# Mutations at the interface of a minibinder with a bacterial monooxygenase

The starting design was an 85-residue helical minibinder, modelled against the helices and strands of an antibiotic biosynthesis monooxygenase from a Caldilineaceae bacterium.

Target sequence: MIIIGGDMKIKVEHRADAIAAFVAMQQASQAEEGCITYVFSADLEAEDTIHLFEIWEDTETLAAHGQTAHMAAFREKMANYRISANIGRYSAEPAS

Starting binder sequence: MNKEEAARRLREFFKKRPEKKEEYLKVLREAIKTGDYTGLYEFHMKLLAEIAKIDERLANKLFPVFMFFPFKEGSESLEEALKKQ

The two are predicted to dock like this:
């Protein structure tokens, strides 16, 4: 399994529009084959911070995710709203 | 991983894959020329899958470089570094 996780800083003046884009991206991604988990979460203390957590079955399904129309649309919107990101990729298996 | 180390690791990966290297350079040039980085992003995701087949830790280290590197400046830096083999 592949885990994607971290956070993004967004322009607070665009927070409502950014949240709408995150929700649309989340819903489309959750419908993809090989998506086990896909969630954005608001930070409990920092209003400019959105957390991301994804679990993908394998490298191939994650690569297909990167080629979707909803990913392209999301990236275009995030160019206007995102200040920075700190997101990593990890190889993992469930602990027994 | 910084962009100089990323370029070095990519040059090693492409050493036995000259056709893939040329394909990547074409995608980089097109993105720089047009200002549309959609194709480059898609190429990077597929490239990570290919790298992961032989070196999963390298794919993990390259992911943030590919996804969050400044698009124009980063693409120009990668193109320059890859041409200098």
């Amino acid at each position: 399994m592949i885990i994607i996780g971290g956070d993004m800083k967004i322009k607070v003046e665009h927070r409502a529009d950014a949240i709408a884009a995150f929700v649309a991206m989340q819903q489309a991604s959750q419908a993809e084959e090989g998506c086990i988990t896909y969630v954005f979460s608001a930070d409990l203390e920092a209003e400019d911070t959105i957390h991301l957590f994804e679990i993908w079955e394998d490298t191939e399904t994650l690569a297909a995710h990167g080629q979707t129309a909803h990913m392209a649309a999301f990236r275009e919107k995030m160019a206007n709203y995102r200040i920075s990101a700190n997101i990593g990729r990890y190889s993992a298996e469930p602990a027994s | 991983m910084n962009k100089e180390e990323a370029a070095r690791r990519l040059r090693e990966f492409f050493k036995k894959r000259p056709e893939k290297k040329e394909e990547y350079l074409k995608v980089l040039r097109e993105a720089i020329k047009t200002g549309d980085y959609t194709g480059l992003y898609e190429f990077h995701m597929k490239l990570l899958a290919e790298i992961a087949k032989i070196d999963e830790r390298l794919a993990n280290k390259l992911f943030p470089v590919f996804m969050f590197f400044p698009f124009k400046e980063g693409s120009e830096s990668l193109e320059e570094a890859l041409k200098k083999q």

The binder's third helix lay along a target helix, with Tyr41 against target Gly66, Met71 and Arg75, Met45 against target Leu62, Ala63 and Gly66, and Glu42 and Lys46 against target Gln67. Its fourth helix covered the strands, where Glu56 and Asn60 hydrogen-bonded to target Ser91, Phe63 rested on target Ile4, Gly88 and Arg89, and Phe68 met target Ala85 and Ile87.

All structures and binding effects described here were computed, not measured. Each candidate was built on the best design so far, called the working design. Residues belong to the binder unless marked as the target's.

## 1. Positions 41, 52 and 60

For Tyr41 to Asn, Ala52 to Leu and Asn60 to Gln, the model indicated greatly impaired binding. The candidate could not be placed reliably, so its contacts were unknown. Losing the Tyr41 ring or lengthening the hydrogen-bonding side chain at 60 may have contributed.

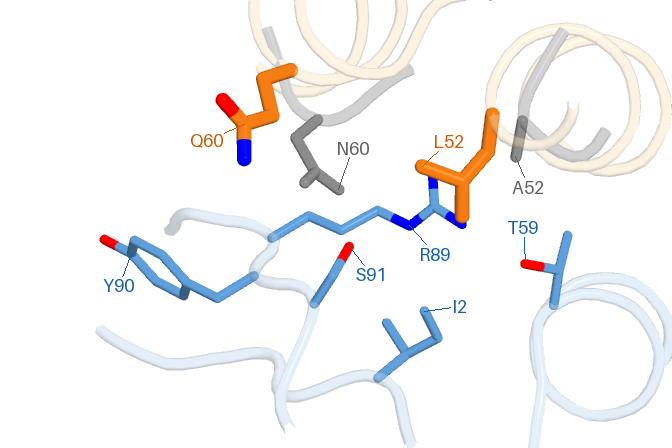
Asn60 to Gln and Ala52 to Leu, laid onto the earlier pose near target Thr59, Arg89 and Ser91, with old side chains gray, new ones orange and target residues blue. The close-ups each come from a single predicted structure, whose polar contacts are dashed; the text follows the consensus of the predictions, so the two can differ.

## 2. Positions 46, 49 and 56

With Lys46 to Ser, Ala49 to Pro and Glu56 to Val, the predicted hold was far looser than the working design's. No dependable pose emerged. Valine cannot reproduce the Glu56 hydrogen bond to target Ser91, and proline may have distorted the third helix.

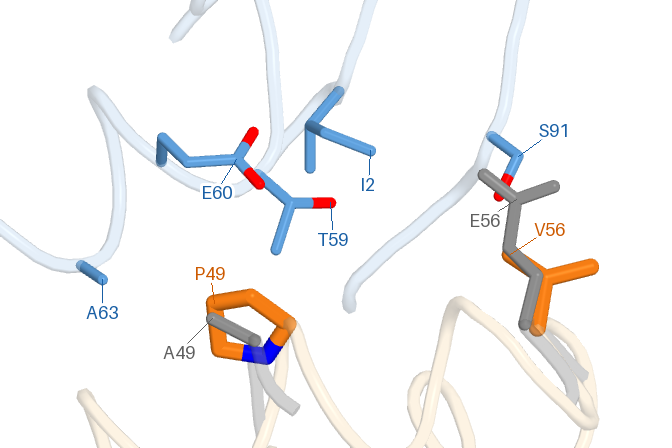
Glu56 to Val and Ala49 to Pro, laid onto the earlier pose near target Thr59, Ala63 and Ser91.

## 3. Positions 56 and 60

For Glu56 to Ser and Asn60 to Tyr, predicted affinity fell sharply. Both hydrogen-bond partners of target Ser91 were replaced, one by a shorter residue and one by a bulkier one, which may explain why the binding arrangement became uncertain.

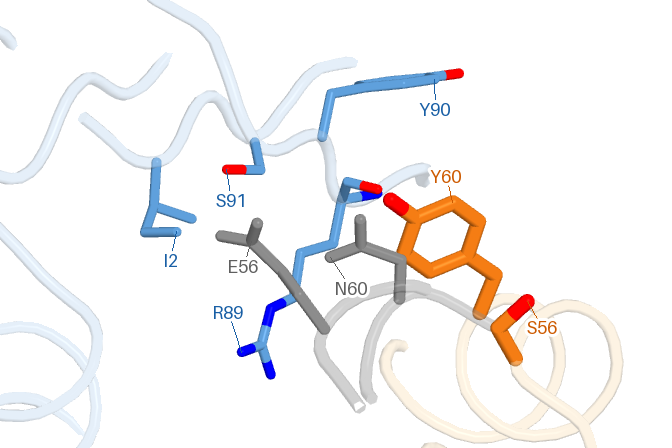
Asn60 to Tyr and Glu56 to Ser beside target Arg89, Tyr90 and Ser91.

## 4. Positions 48, 53 and 60

Leu48 to Val, Lys53 to Arg and Asn60 to Asp gave much weaker modelled binding, without a trustworthy pose. The first two positions had only grazed the target. Aspartate matches asparagine in size but lacks its amide hydrogen-bond donor, a possible liability beside target Ser91.

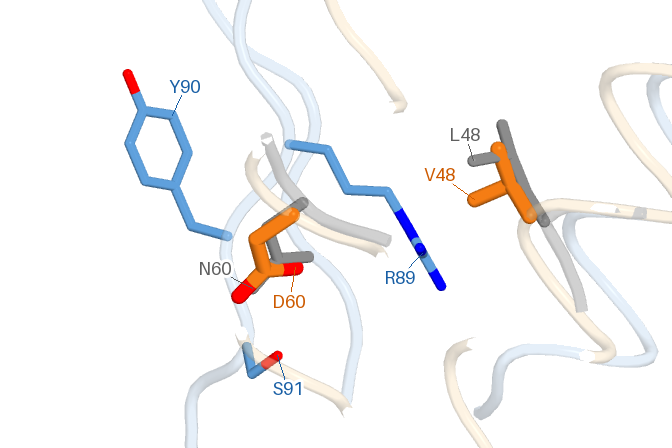
Asn60 to Asp and Leu48 to Val, laid onto the earlier pose near target Arg89, Tyr90 and Ser91.

## 5. Positions 42, 45 and 60

After Glu42 to Tyr, Met45 to Glu and Asn60 to Gln, the computed hold was looser. All three original residues had touched the target, and without a reliable pose their effects could not be separated.

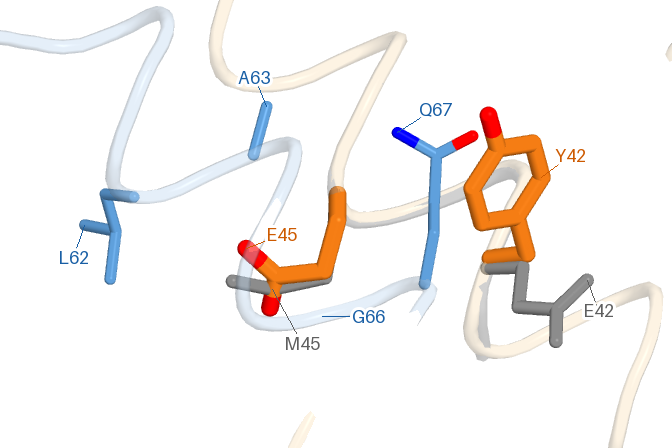
Met45 to Glu and Glu42 to Tyr, laid onto the earlier pose near target Leu62, Ala63, Gly66 and Gln67.

## 6. Positions 38 and 64

For Thr38 to Gly and Pro64 to Val, predicted affinity stayed about the same. Both positions remained peripheral, but the binder shifted. Glu42 gained a hydrogen bond to target Gln67, while Tyr41 left target Arg75 and Met45 left target Gly66, changes that perhaps cancelled. The starting design remained the working design.

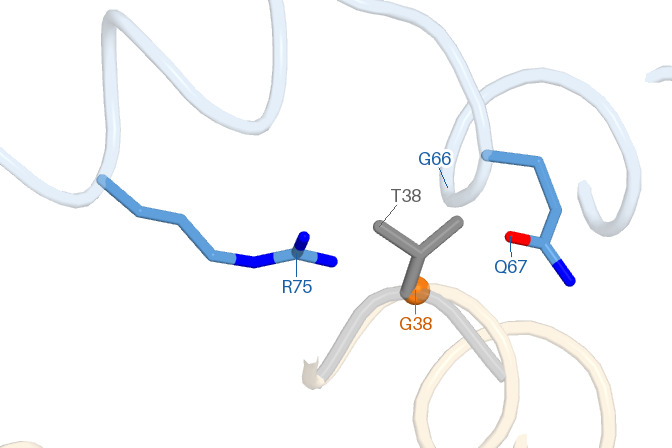
Thr38 to Gly near target Gly66, Gln67 and Arg75, with the old binder laid onto the new pose.

## 7. Positions 56, 63 and 64

The model returned severely impaired binding for Glu56 to Ile, Phe63 to Leu and Pro64 to Arg. Placement was uncertain. The mutations removed a hydrogen-bonding group and the ring lying on the strands, and added positive charge to a helix facing target Arg89, any of which could have mattered.

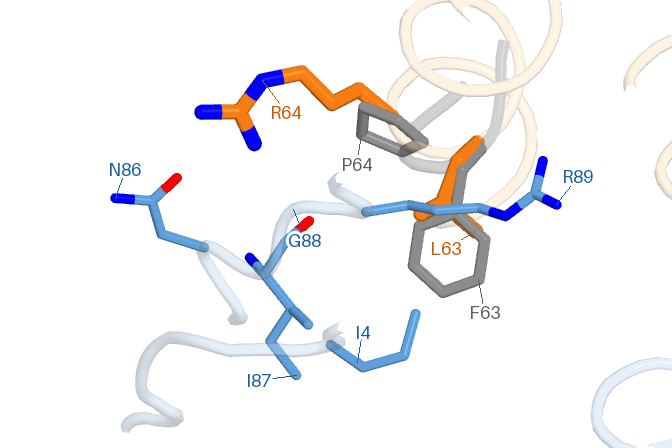
Phe63 to Leu and Pro64 to Arg, laid onto the earlier pose near target Ile4, Ile87, Gly88 and Arg89.

## 8. Positions 45 and 63

With Met45 to Leu and Phe63 to Leu, the expected hold was far looser, and no convincing pose was found. Both mutations preserved hydrophobicity, suggesting that shape mattered. Branched leucine may fit poorly over target Gly66 or Gly88, where a flexible chain or flat ring can lie close.

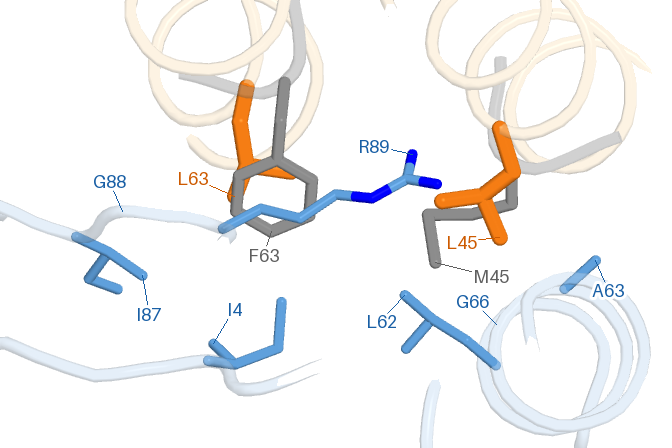
Phe63 to Leu and Met45 to Leu near target Ile4, Leu62, Gly66 and Gly88.

## 9. Positions 45 and 46

For Met45 to Glu and Lys46 to Tyr, predicted affinity rose. Glu45 gave up target Leu62 and Ala63 but stayed against target Gly66 and formed a salt bridge with target Arg75. Tyr46 only brushed target Gln67, and Glu56 gained a hydrogen bond to target Thr59. The new charge pair plausibly helped outweigh the loss of Tyr41's contact with target Gly66 and Met71. This candidate became the working design.

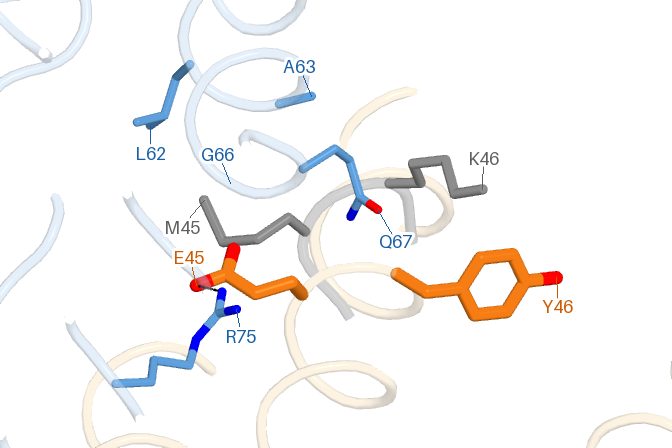
Met45 to Glu and Lys46 to Tyr near target Gly66, Gln67 and Arg75.

## 10. Positions 38, 42 and 46

Modelled binding was essentially unaltered by Thr38 to Val, Glu42 to Gln and Tyr46 to Lys. Gln42 made a backbone hydrogen bond with target Gln67, Lys46 settled against the same residue, and Val38 grazed target Ala72, while Glu56 lost target Ile2. The added contacts brought no net advantage, and the mutations were not retained.

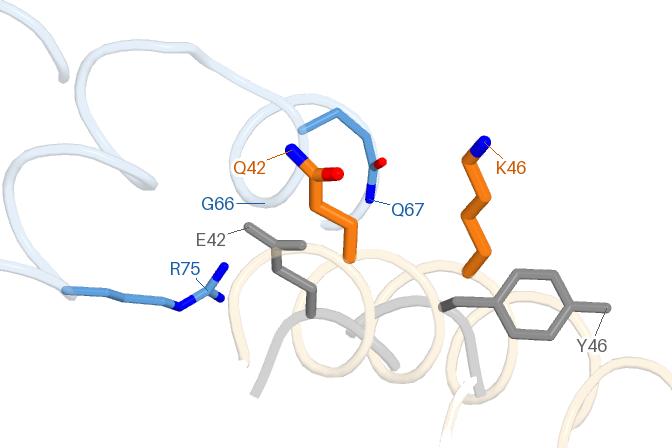
Glu42 to Gln and Tyr46 to Lys near target Gly66, Gln67 and Arg75.

## 11. Positions 42, 45 and 67

With Glu42 to Gln, Glu45 back to Met and Met67 to Glu, the predicted hold was far firmer than the working design's. Met67, in the fourth helix, had scarcely reached target Ile87, whereas Glu67 formed salt bridges with target Arg75 and Arg82. Met45 regained target Leu62, Tyr41 regained target Met71, and Gln42 again bonded with target Gln67.

Acid at 67 apparently took over the pairing with target Arg75, leaving position 45 free for nonpolar contact, although no mutation was tested alone. This became the working design.

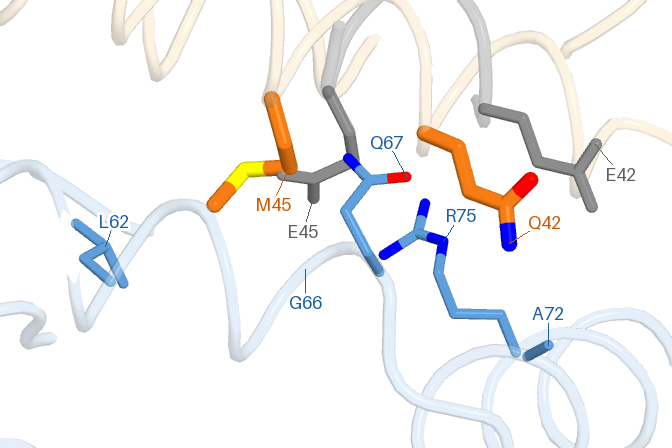
Glu45 to Met and Glu42 to Gln near target Leu62, Gly66, Gln67 and Arg75.

## 12. Positions 38 and 52

For Thr38 to Ser and Ala52 to Asn, predicted affinity dropped steeply. Lacking threonine's methyl group, Ser38 lost target Ala72. Asn52 reached target Thr59 and hydrogen-bonded to target Arg89. These contacts did not readily explain so large a decline.

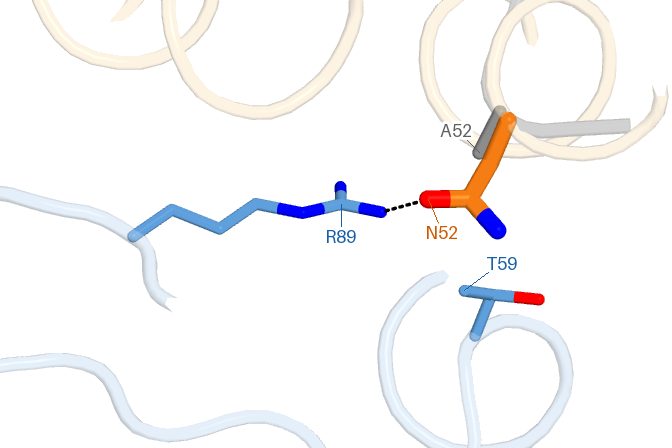
Ala52 to Asn beside target Thr59 and Arg89.

## 13. Positions 60 and 64

Asn60 to Ser and Pro64 to Val greatly impaired computed binding. Asn60 had hydrogen-bonded to target Arg89 and Ser91, whereas the shorter serine bonded only to the backbone of the former. Val64 moved against target Ile87, but the binder shifted, parting Tyr41 from target Met71 and breaking the Gln42 backbone bond. Val64 had been tolerated in candidate 6, making Ser60 the likelier cause.

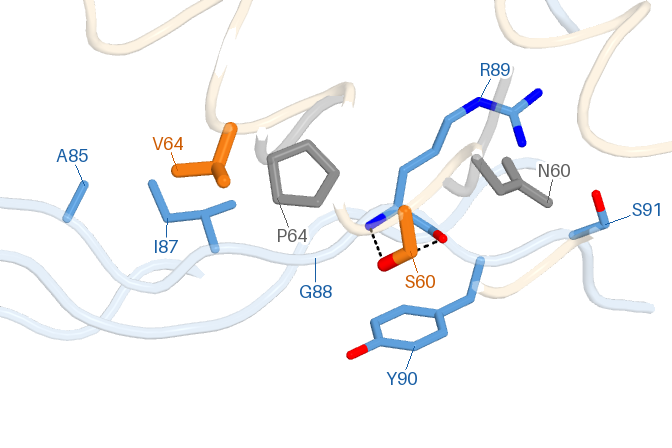
Asn60 to Ser and Pro64 to Val near target Ile87, Arg89 and Ser91.

## 14. Positions 38, 63 and 65

After Thr38 to Val, Phe63 to Tyr and Val65 to Ile, the modelled hold was firmer. Val38 extended its position's contact from target Ala72 to Arg75 and Glu76. Tyr63 kept the ring's place on the strands, and Ile65, like its predecessor, made no lasting contact. Gln42 gained hydrogen bonds to the backbone of target Gly66 and Thr68, and Glu67 a backbone bond with target Arg75, though Met45 lost target Leu62. Closer seating along the target helix may explain the gain. All three mutations entered the working design.

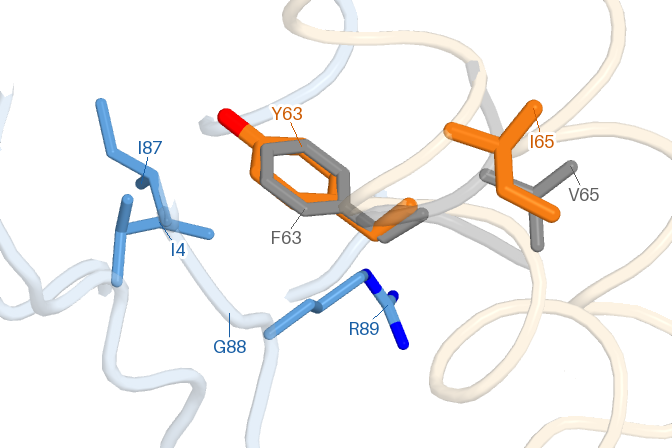
Phe63 to Tyr and Val65 to Ile, shown with target Ile4, Ile87, Gly88 and Arg89.

## 15. Positions 41, 46 and 52

For Tyr41 to Ile, Tyr46 to Gln and Ala52 to Tyr, predicted affinity fell markedly, and the pose was unresolved. Isoleucine may have covered target Met71 and Arg75 poorly, or a ring at 52 may have crowded target Thr59 and Arg89.

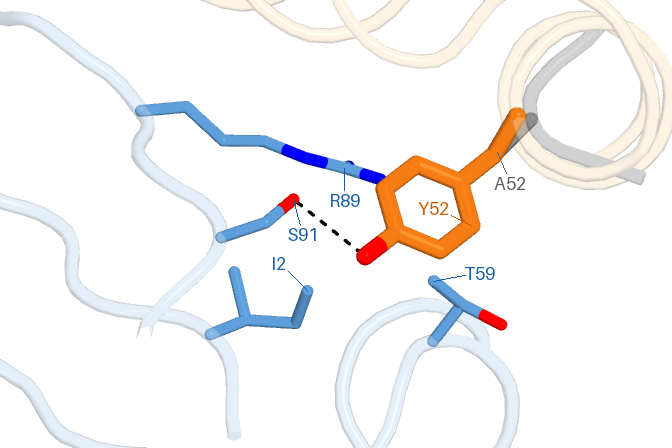
Ala52 to Tyr near target Thr59, Arg89 and Ser91.

## 16. Positions 41, 63 and 68

The model showed much poorer binding for Tyr41 to Trp, Tyr63 to Leu and Phe68 to Thr. The binder moved, carrying Trp41 from target Met71 and Arg75 to target Thr59, Leu62 and Arg89. Neither Leu63 nor Thr68 maintained contact with the strands, and Asn60 lost its bond to target Arg89. Changing these rings together apparently unseated both helices.

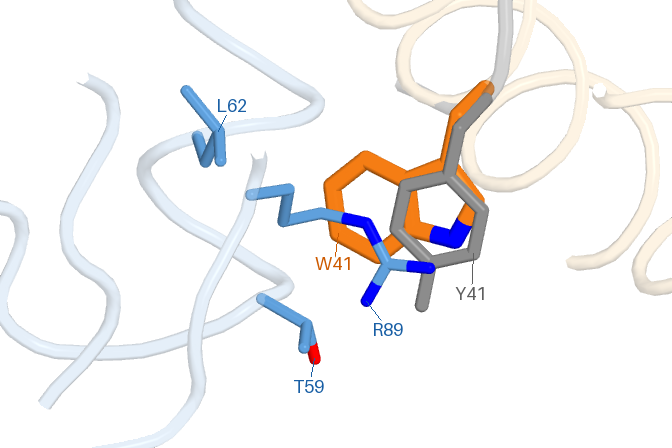
Tyr41 to Trp near target Thr59, Leu62 and Arg89, with the old binder laid onto the new pose.

## 17. Positions 63 and 68

With Tyr63 to His and Phe68 to Ser, the predicted hold was neither appreciably firmer nor looser. His63 gave up target Ile4, Ile87 and Gly88 but hydrogen-bonded to target Arg89, perhaps compensating. Ser68 only skimmed target Ala85, where phenylalanine had spanned target Ile83 to Ala85. A large ring at 68 thus seemed dispensable here, but the working design was kept.

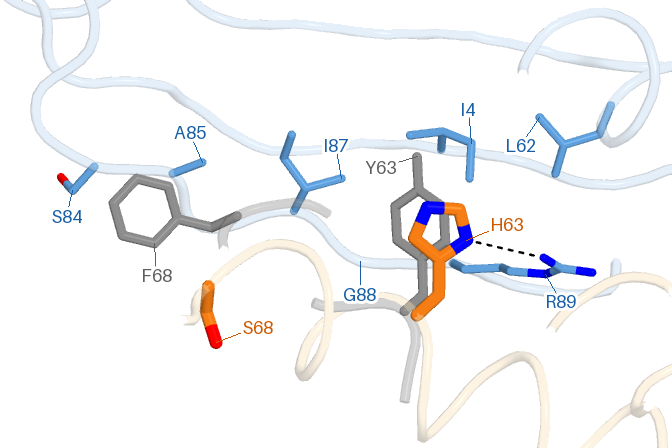
Tyr63 to His and Phe68 to Ser near target Ile4, Ala85, Ile87 and Arg89.

## 18. Positions 46, 59 and 67

For Tyr46 to Arg, Ala59 to Glu and Glu67 to Gln, expected affinity declined sharply, with no credible pose. Positions 46 and 59 had been marginal contacts. Neutral glutamine cannot form salt bridges with target Arg75 and Arg82, a plausible but unisolated cause.

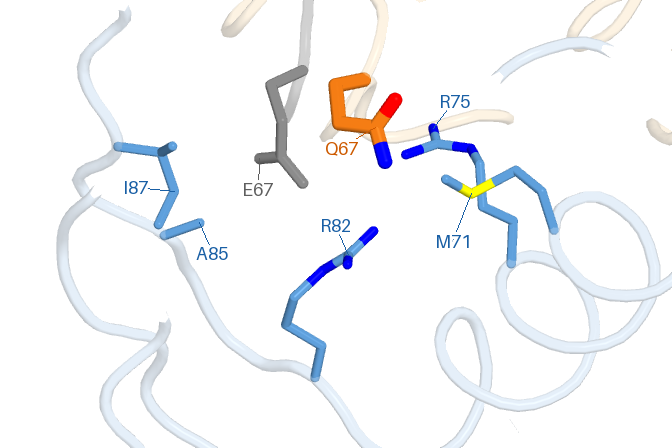
Glu67 to Gln near target Arg75, Arg82 and Ile87.

## 19. Positions 46 and 83

Tyr46 to Lys and Lys83 to Ala left modelled binding about the same. Lys46 leaned on target Gln67, while Gln42 lost that packing and its bonds to target Gly66 and Thr68, suggesting an even exchange. Position 83 stayed clear of the target. Neither mutation was retained.

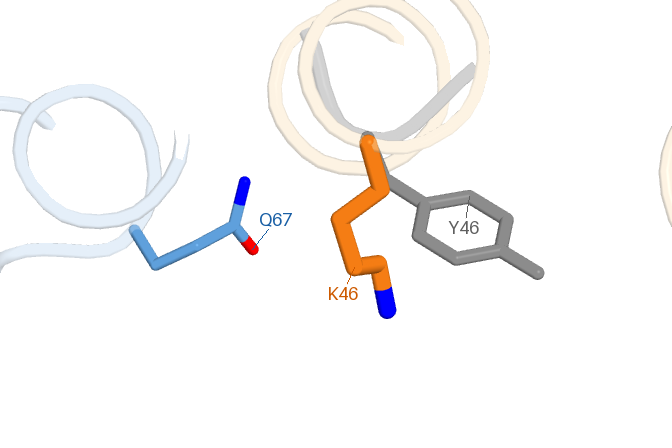
Tyr46 to Lys beside target Gln67.

## The final design and the target's preferences

Candidate 14 was the best overall, with a confidently modelled interface and far better predicted binding than the start. It carried Thr38 to Val, Glu42 to Gln, Lys46 to Tyr, Phe63 to Tyr, Val65 to Ile and Met67 to Glu.

Final binder sequence: MNKEEAARRLREFFKKRPEKKEEYLKVLREAIKTGDYVGLYQFHMYLLAEIAKIDERLANKLYPIFEFFPFKEGSESLEEALKKQ

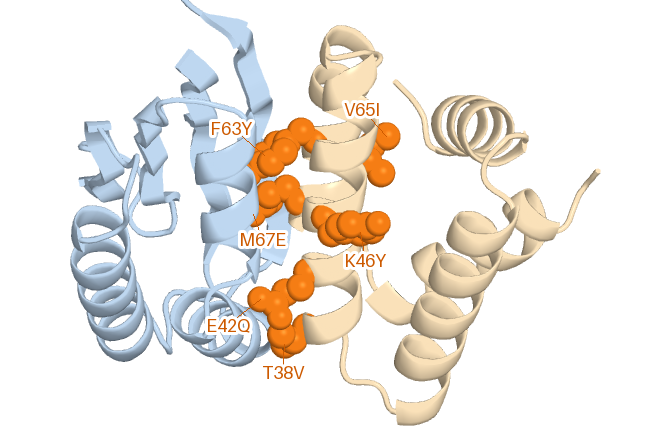
The final complex, with the target pale blue, the binder pale orange and side chains that differ from the start as orange spheres.

Because mutations came in groups, preferences at individual positions remained inferences. Along the target helix, the predictions favored a small hydrophobic valine at 38, tyrosine at 41 against target Met71 and Arg75, a glutamine amide at 42 for the target backbone, and flexible methionine at 45 over target Gly66. They favored an acid within reach of target Arg75, most of all glutamate at 67, which also reached target Arg82.

On the strands, the predictions favored Glu56 and Asn60 as polar partners for target Arg89 and Ser91, and a flat ring at 63, where histidine was tolerated. Positions 46 and 68 were more permissive. The changes to avoid, all found only in candidates predicted to bind worse, were replacing Tyr41, Glu56 or Asn60, enlarging Ala52, placing leucine at 63, introducing proline at 49 and neutralizing Glu67.